# Varying a nanobody against an HTH asnC-type protein

Our target was an HTH asnC-type domain-containing protein from Pseudomonadota.

Target sequence: MAEIGKVVGLSGPAVGERLRRLQSDGVIEGFTVRVDAQTLGYTLEAIVRIKPRSKQLHNVERMIRDETRFTSCDRVTGDDCFIARLALVSVAELDDILLPLHERAETHTSIVKSSLLRNRMPGLSPEKKGA

Starting nanobody, with each chain numbered sequentially: EVQLVESGGGLVQTGDSLRLSCAASGSISGIGSMAWFRQAPGKQRELVARVYESGVLYYADFAKVRFTISRDTAKQTVYLQMSSLRPEDTAVYYCAVYIDIGRYWGQGTQVTVSS

Co-folded model of the target and the binder:
């Protein structure tokens, strides 16, 4: 509360009241914590593009949903491709996760070297309001 | 907390069959898949077979013909039926469970195949 108050020019109690109003209005869906996966021992992150082979789309989707090392996955436009983020302990672990997929999909994997931005909240309005 | 207990290993002769089992207990809601790995002396641990929550199966090439993975969801137990065993199958076999983003290992069960 106090840290947010410094950014927005409010006291800690005033910030708390505004957050309660935003939650009751449905603007804020809830509160959670973000845990650093590296501190938990997941020292590597990978981005995996997954292109299902002919007639394998549903099998690949089921495997992705069941693969708990994937921390996110989006189906993107174009060639029925998935882009997923993968939490790893080591590079050797990649084969354990990817070999089962290779029977049903082509994959391309990039190890994340660093993250410039993570989970930035977009602006509250997609268009700026005039003065 | 997750506990995995493997059983069914032992000393057998070439051509014999064994059935390994691994029971998962503890905080095991959210299982995405269960798997068997093996590690021979001086070698890296390698994936043998994996069964996903959806029922999709994977087998390593050396296992595709001779080994069968199956799962009893009610007992949260995974099995590895191994047939036509060869001396090169001699290894410690490990059960693994993927729950949320974590992977948990059993203690391993020794399989020794004599010629």
């Amino acid at each position: 509360m106090a840290e947010i108050g410094k950014v927005v020019g409010l006291s800690g109690p005033a910030v708390g009241e505004r957050l309660r109003r935003l939650q009751s209005d449905g603007v804020i869906e809830g509160f959670t914590v973000r845990v650093d996966a590296q501190t938990l021992g997941y020292t590597l992150e990978a981005i995996v593009r997954i292109k299902p082979r002919s007639k394998q789309l549903h099998n690949v989707e089921r495997m992705i949903r069941d693969e708990t090392r994937f921390t996110s996955c989006d189906r993107v436009t174009g060639d029925d491709c998935f882009i997923a983020r993968l939490a790893l302990v080591s590079v050797a672990e990649l084969d354990d996760i990817l070999l089962p997929l290779h029977e049903r999909a082509e994959t391309h994997t990039s190890i994340v070297k660093s993250s410039l931005l993570r989970n930035r909240m977009p602006g509250l309005s997609p268009e700026k309001k005039g003065a | 907390e997750v506990q995995l207990v493997e059983s069914g290993g032992g000393l057998v002769q070439t051509g014999d069959s064994l059935r390994l089992s691994c029971a998962a207990s503890g905080s095991i809601s959210g299982i995405g898949s269960m798997a068997w790995f093996r590690q021979a002396p001086g070698k890296q641990r390698e994936l043998v077979a994996r069964v996903y929550e959806s029922g999709v199966l994977y087998y390593a090439d050396f296992a595709k013909v001779r080994f069968t993975i199956s799962r009893d969801t009610a007992k949260q137990t995974v099995y590895l039926q191994m047939s036509s065993l060869r001396p090169e199958d001699t290894a410690v076999y490990y059960c693994a469970v993927y729950i949320d983003i974590g992977r948990y290992w059993g203690q391993g069960t020794q399989v020794t195949v004599s010629s």

All structures and binding effects here were computed, and none has been checked by experiment.

## 1. R50→W

We began with R50→W in CDR2, and the predicted effect was strongly negative. The binder's arginine had formed a salt bridge with target E67 and a hydrogen bond to the backbone of target D96. With tryptophan, the model could not place the nanobody reliably. A rigid, uncharged ring was probably a poor substitute for a flexible cation on this acidic surface. The starting design remained the incumbent, our best so far.

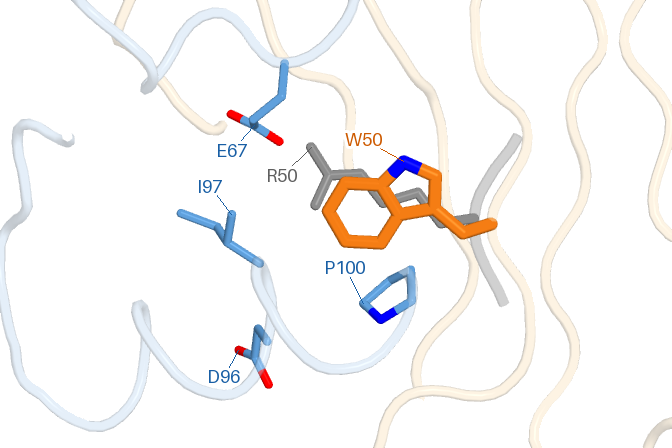
R50→W near target E67, D96 and P100, with the old side chain gray, the new one orange and target residues blue. The close-ups each come from a single predicted structure, whose polar contacts are dashed; the discussion ignores those that don't recur across predictions.

## 2. E53→R/V56→F/Y58→F/D100→G

This variant combined E53→R/V56→F/Y58→F in CDR2 with D100→G in CDR3. Its predicted effect was negative, so the incumbent stayed.

Binder E53 had rested against target D66 and bonded to it through its backbone, whereas arginine only grazed it. F56 extended valine's contact with target M63 to N59 and R62. F58 still lay against target L99 and P100 but no longer against E103, and G100 kept the backbone hydrogen bond to target T68. Nearby, binder Y52 lost M63 and binder S54 stopped packing against R62. Perhaps F56 displaced its neighbors, but we could not single out one change.

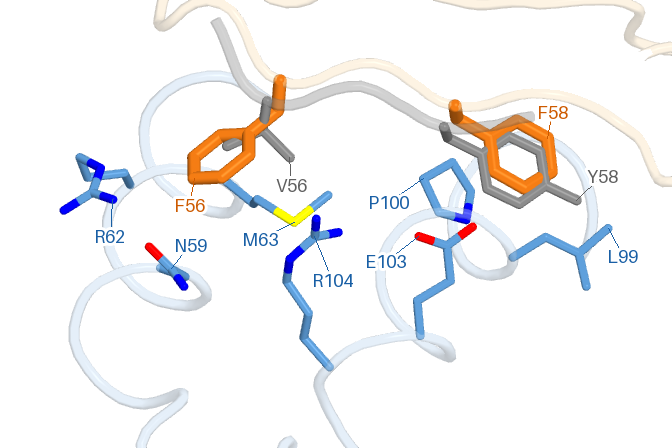
V56→F/Y58→F beside target N59, R62, M63, L99, P100 and E103.

## 3. Y52→L

For Y52→L in CDR2, the predicted effect was sharply negative, and the change was dropped. The tyrosine had spanned target M63, D66 and P100, linking two helical stretches. Leucine left no dependable binding pose. It is hydrophobic too, but presumably lacked the reach and flat face to cover that gap.

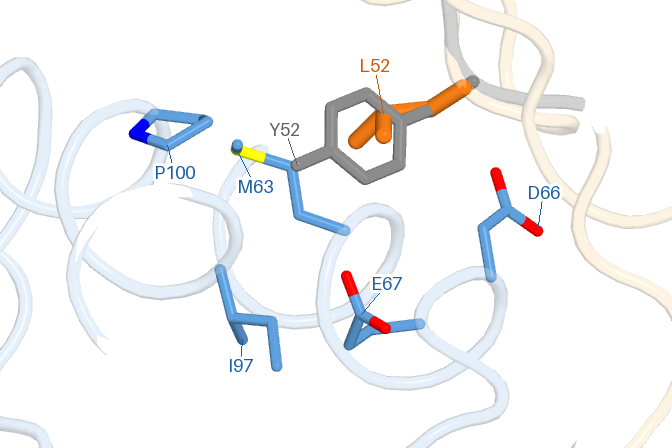
Y52→L, overlaid on the earlier design's pose, with target M63, D66 and P100.

## 4. G32→S/Y59→K

Pairing G32→S in CDR1 with Y59→K in CDR2 had a negative predicted effect, and we kept the incumbent. Binder G32 had only brushed target D66 and T68, and binder Y59 had brushed E103, yet the variant's placement became uncertain. Such faint contacts did not explain the loss; either residue may have supported its loop's shape.

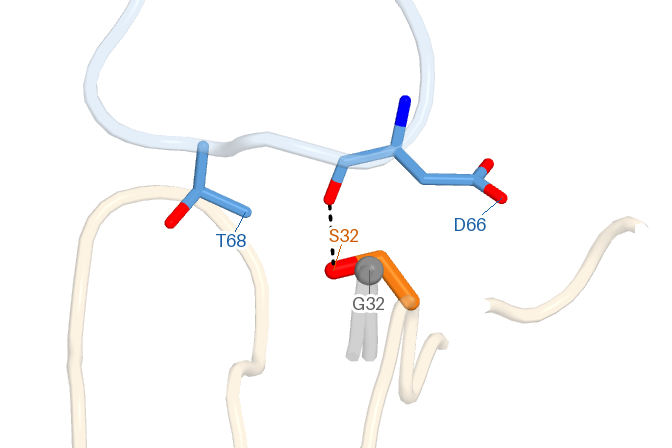
G32→S beside target D66 and T68.

## 5. V56→I

The predicted effect of V56→I in CDR2 was positive, and this variant became the incumbent. Valine had packed against target M63. Isoleucine held that contact and also reached target N59. One extra carbon apparently filled more space along the helix while preserving valine's branched, nonpolar character.

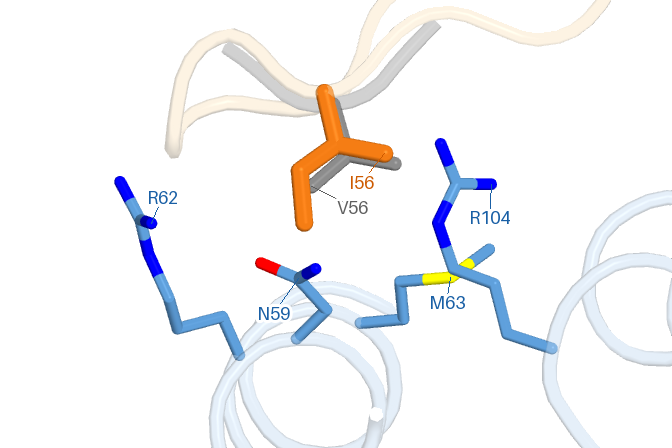
V56→I beside target N59, R62 and M63.

## 6. E53→S

With E53→S in CDR2, the predicted effect was essentially neutral, and the incumbent kept its glutamate. Both residues hydrogen-bonded to target D66 through their backbone. That bond needs no particular side chain, which may be why shortening this one mattered so little.

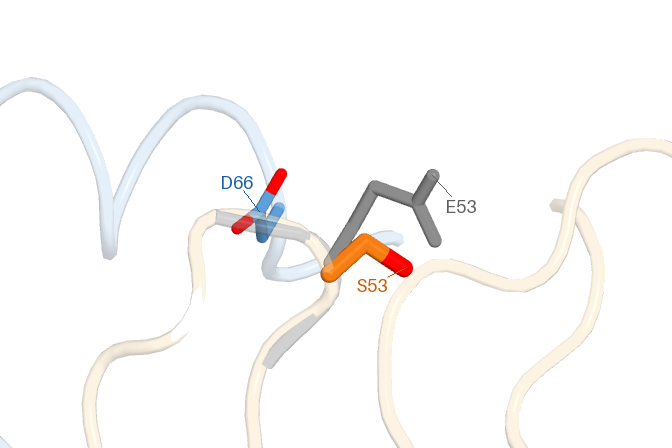
E53→S next to target D66.

## 7. Y52→W/Y59→S/I99→T/I101→N

Here Y52→W/Y59→S in CDR2 came with I99→T/I101→N in CDR3. The predicted effect was strongly negative, and none was retained.

Binder Y59 and I99 had been marginal to the interface. But binder Y52 had covered target M63, D66 and P100, while binder I101 had packed against target Y42, T68 and R69, with backbone bonds to Y42 and R69. No trustworthy pose emerged. A bulkier ring at 52 or a polar side chain at 101 could have contributed, though neither was isolated.

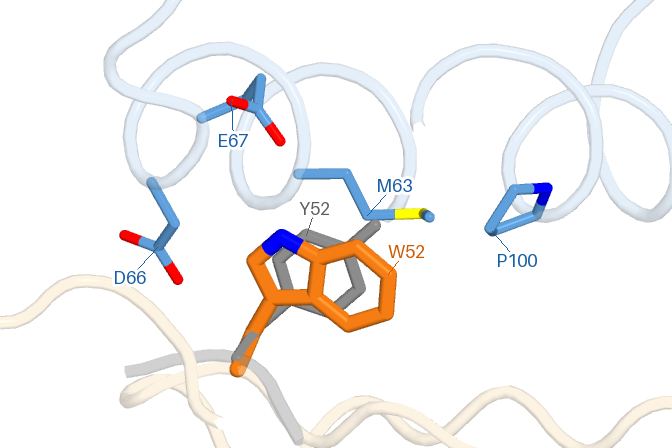
Y52→W among target M63, D66, E67 and P100.

## 8. Y58→R

Y58→R in CDR2 produced a large negative predicted effect, leaving the incumbent in place. Tyrosine had lain across target L99, P100 and E103, and with arginine the model found no convincing complex. You might expect arginine to pair with E103, but the result suggested that covering the nonpolar leucine and proline with a ring mattered more.

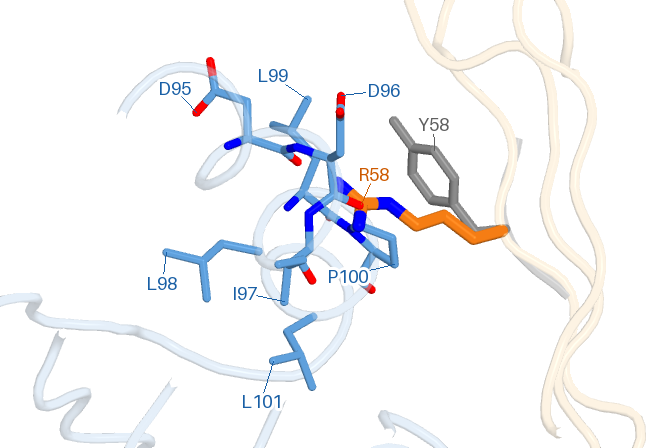
Y58→R, overlaid on the earlier design's pose, near target D96, L99 and P100.

## 9. D100→N/R103→K

Together, the CDR3 changes D100→N/R103→K made little predicted difference and were not adopted. Binder N100 preserved the backbone bond to target T68. Binder R103 had formed salt bridges with target E93 and D96, while sitting close to the like-charged target R69. Lysine kept only the D96 bridge but escaped that close approach, so the loss and the relief may have balanced.

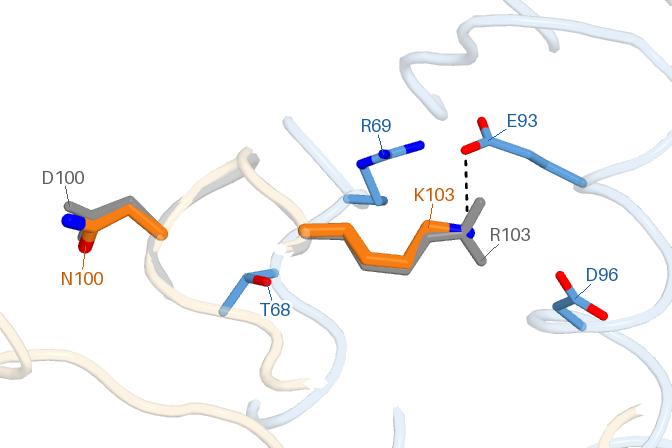
D100→N/R103→K with target T68, R69, E93 and D96.

## 10. I56→E/Y58→F/Y98→I/R103→S

Combining I56→E/Y58→F in CDR2 with Y98→I/R103→S in CDR3 was heavily negative in its predicted effect. The incumbent stood.

The variant had no reliable pose, so we could reason only from what was replaced. Glutamate put a charge where binder I56 had met target N59 and M63, and serine removed the charge that paired with target E93 and D96. Binder Y58 lost its hydroxyl near target E103, while binder Y98 had made only glancing contacts. The altered charges were plausible, unproven causes.

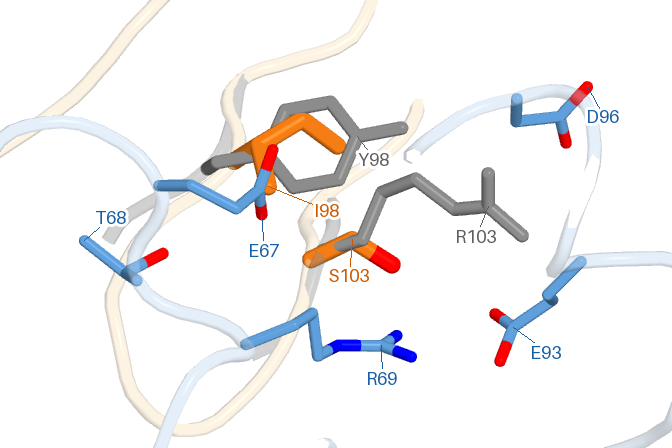
Y98→I/R103→S, overlaid on the earlier design's pose, with target T68, R69, E93 and D96.

## 11. I56→S/Y58→Q

The CDR2 pair I56→S/Y58→Q also had a strongly negative predicted effect and was discarded. Polar side chains replaced both the isoleucine against target N59 and M63 and the ring over target L99, P100 and E103. The model no longer settled on a pose, consistent with a need for nonpolar cover at one or both sites.

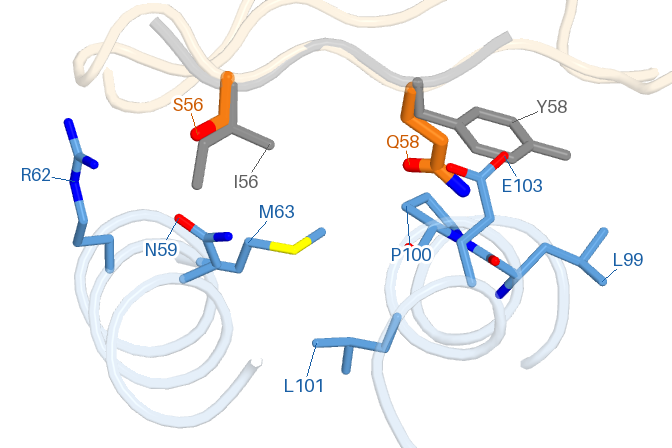
I56→S/Y58→Q, overlaid on the earlier design's pose, near target N59, M63, L99, P100 and E103.

## 12. Y58→W

For Y58→W in CDR2, the predicted effect was roughly neutral, so the incumbent kept tyrosine. Tryptophan covered the same target residues, L99, P100 and E103, and added a hydrogen bond to E103. Elsewhere, binder I101 lost its packing against target R69. A larger aromatic evidently fitted, but the added bond brought no net predicted gain.

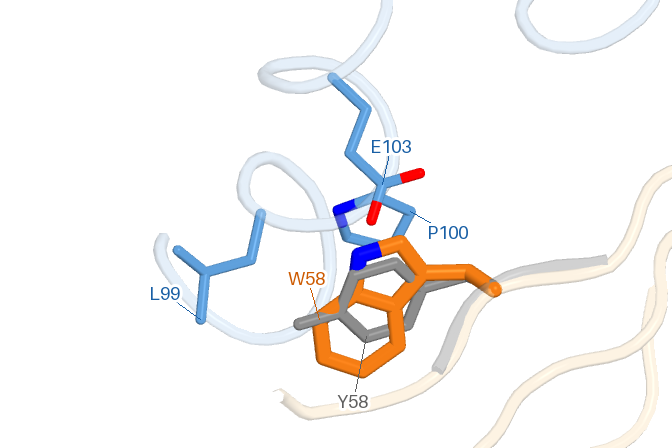
Y58→W over target L99, P100 and E103.

## 13. G102→V

G102→V in CDR3 had a markedly negative predicted effect and was rejected. Glycine had lightly touched target Y42, T68 and R69; valine made no consistent contact.

The disturbance spread. Hydrogen bonds disappeared between binder R50 and the target D96 backbone, binder S54 and target D66, and the binder D100 backbone and target T68. Binder E53 also came close to the like-charged D66. Valine branches right beside the backbone, so it may have strained this loop and shifted the nanobody.

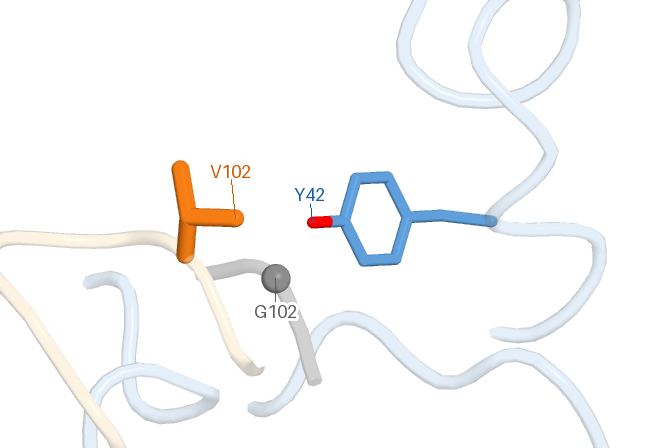
G102→V near target Y42.

## 14. S54→E/I56→Q

With S54→E/I56→Q in CDR2, the predicted effect was again strongly negative, and the incumbent remained. Binder S54 had nestled against target R62 and hydrogen-bonded with R62 and D66, while binder I56 had covered target N59 and M63. The variant could not be positioned with confidence. Glutamate might have been repelled by D66, or glutamine might have suited M63 poorly.

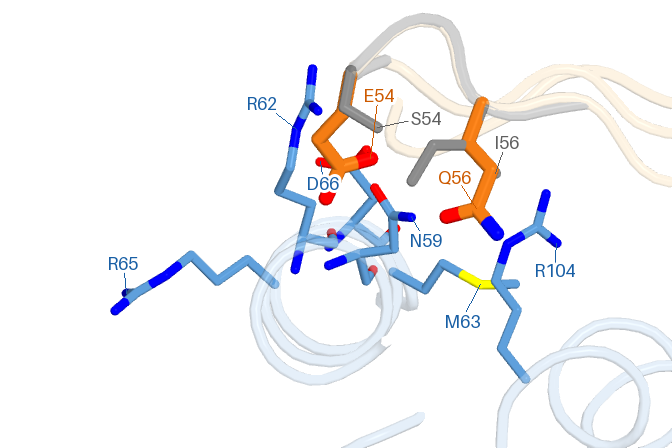
S54→E/I56→Q, overlaid on the earlier design's pose, near target N59, R62, M63 and D66.

## 15. S33→N/Y58→W

Joining S33→N in CDR1 to Y58→W in CDR2 gave a positive predicted effect and a new incumbent. Serine had scarcely reached target D66, but asparagine packed against it and hydrogen-bonded to its backbone. W58 again covered target L99, P100 and E103 and bonded to E103.

Because Y58→W alone had been neutral on the same incumbent, the comparison pointed to N33, by itself or in cooperation with W58. Notice that the hydrogen bonds from binder R50, S54 and D100 lost with G102→V were lost here too, so their loss alone could not account for that earlier result.

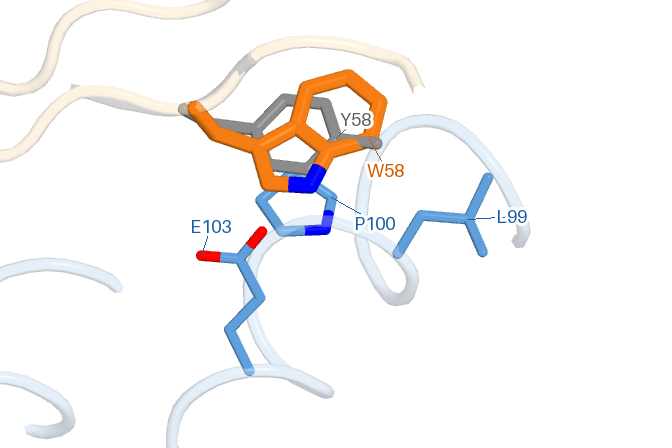
Y58→W against target L99, P100 and E103.

## 16. I28→T/E53→S/I101→Y/G102→L

This variant carried I28→T in CDR1, E53→S in CDR2 and I101→Y/G102→L in CDR3. The predicted effect was positive, and it took over as the incumbent.

Binder S53 kept the backbone bond to target D66 and added another hydrogen bond to it, while removing a negative charge beside that aspartate. Still, E53→S alone had been neutral earlier, so we could not give it the credit. Binder position 28 had no stable contact before or after, and positions 101 and 102 only skimmed target T68 in both designs, leaving their contribution unexplained. Unlike valine earlier, leucine was tolerated at 102, perhaps because it branches farther out or because its surroundings had changed.

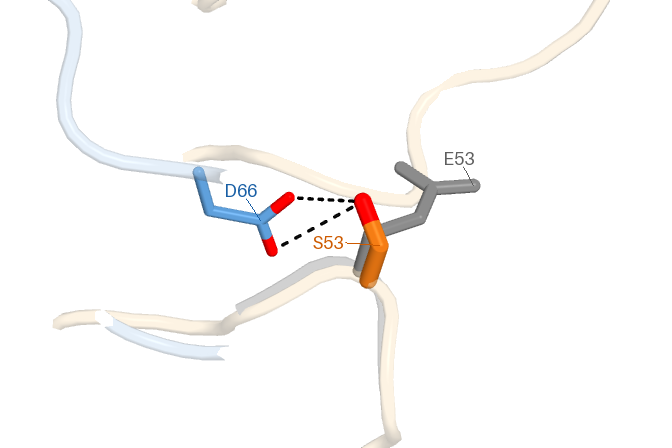
E53→S beside target D66.

## 17. Y52→W/Y98→R

The predicted effect of Y52→W in CDR2 with Y98→R in CDR3 was strongly negative, and the incumbent held. Binder Y52 had packed against target M63, D66 and P100, and binder Y98 against target T68. Replacing them left no credible pose. Tryptophan may have been too large for the tyrosine's site, or arginine unwelcome near target R69; the pair could not distinguish these possibilities.

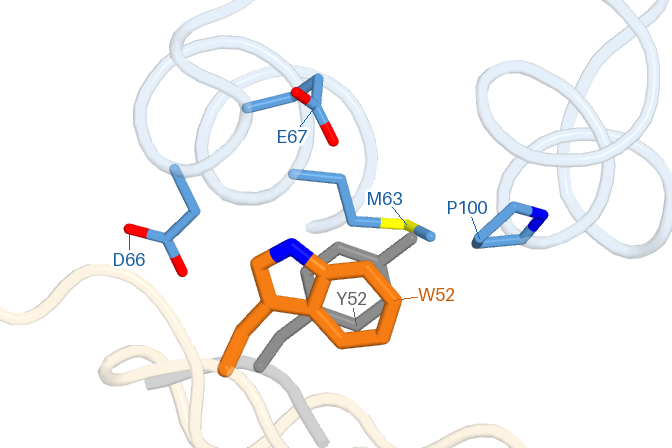
Y52→W with target M63, D66, E67 and P100.

## What the predictions favored

The best design was variant 16, carrying I28→T/S33→N/E53→S/V56→I/Y58→W/I101→Y/G102→L. Its predicted binding was far better than that of the start, and its interface was modeled with confidence.

Final sequence: EVQLVESGGGLVQTGDSLRLSCAASGSTSGIGNMAWFRQAPGKQRELVARVYSSGILWYADFAKVRFTISRDTAKQTVYLQMSSLRPEDTAVYYCAVYIDYLRYWGQGTQVTVSS

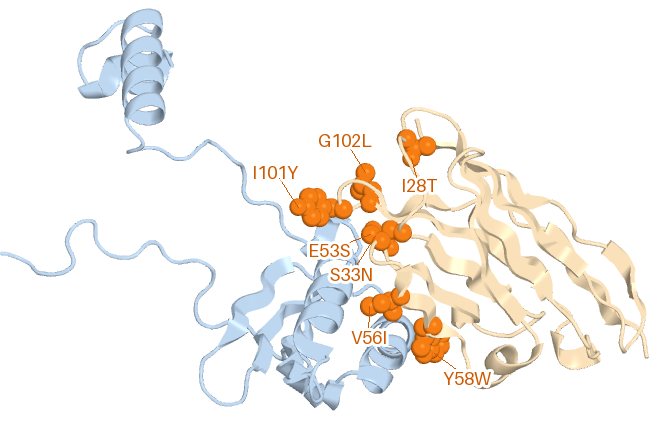
The final complex, with the target pale blue, the binder pale orange and side chains that differ from the start as orange spheres.

So what did this target want? The predictions favored nonpolar cover from CDR2: tyrosine at 52 across target M63, D66 and P100, isoleucine at 56 against N59 and M63, and tyrosine or tryptophan at 58 over L99, P100 and E103. Binder framework residues F37 and L47 added packing against target D96, with L47 also reaching P100, and binder Y98 rested on target T68.

Around target D66, they favored hydrogen-bonding partners. Binder N33 and R50 bonded to its backbone in the final model, binder S53 also bonded to D66, and the small binder S54 fitted against target R62. Positive charges met the acidic helix, with binder K64 pairing with target E103 and binder R103 with target E93. Lysine at 103 also appeared tolerable.

The clearest changes to avoid, each predicted to be harmful alone, were tryptophan at binder position 50, leucine at 52, arginine at 58 and valine at 102. Tryptophan at 52 and polar or charged residues at 56 also fared badly, though only in combination with other changes.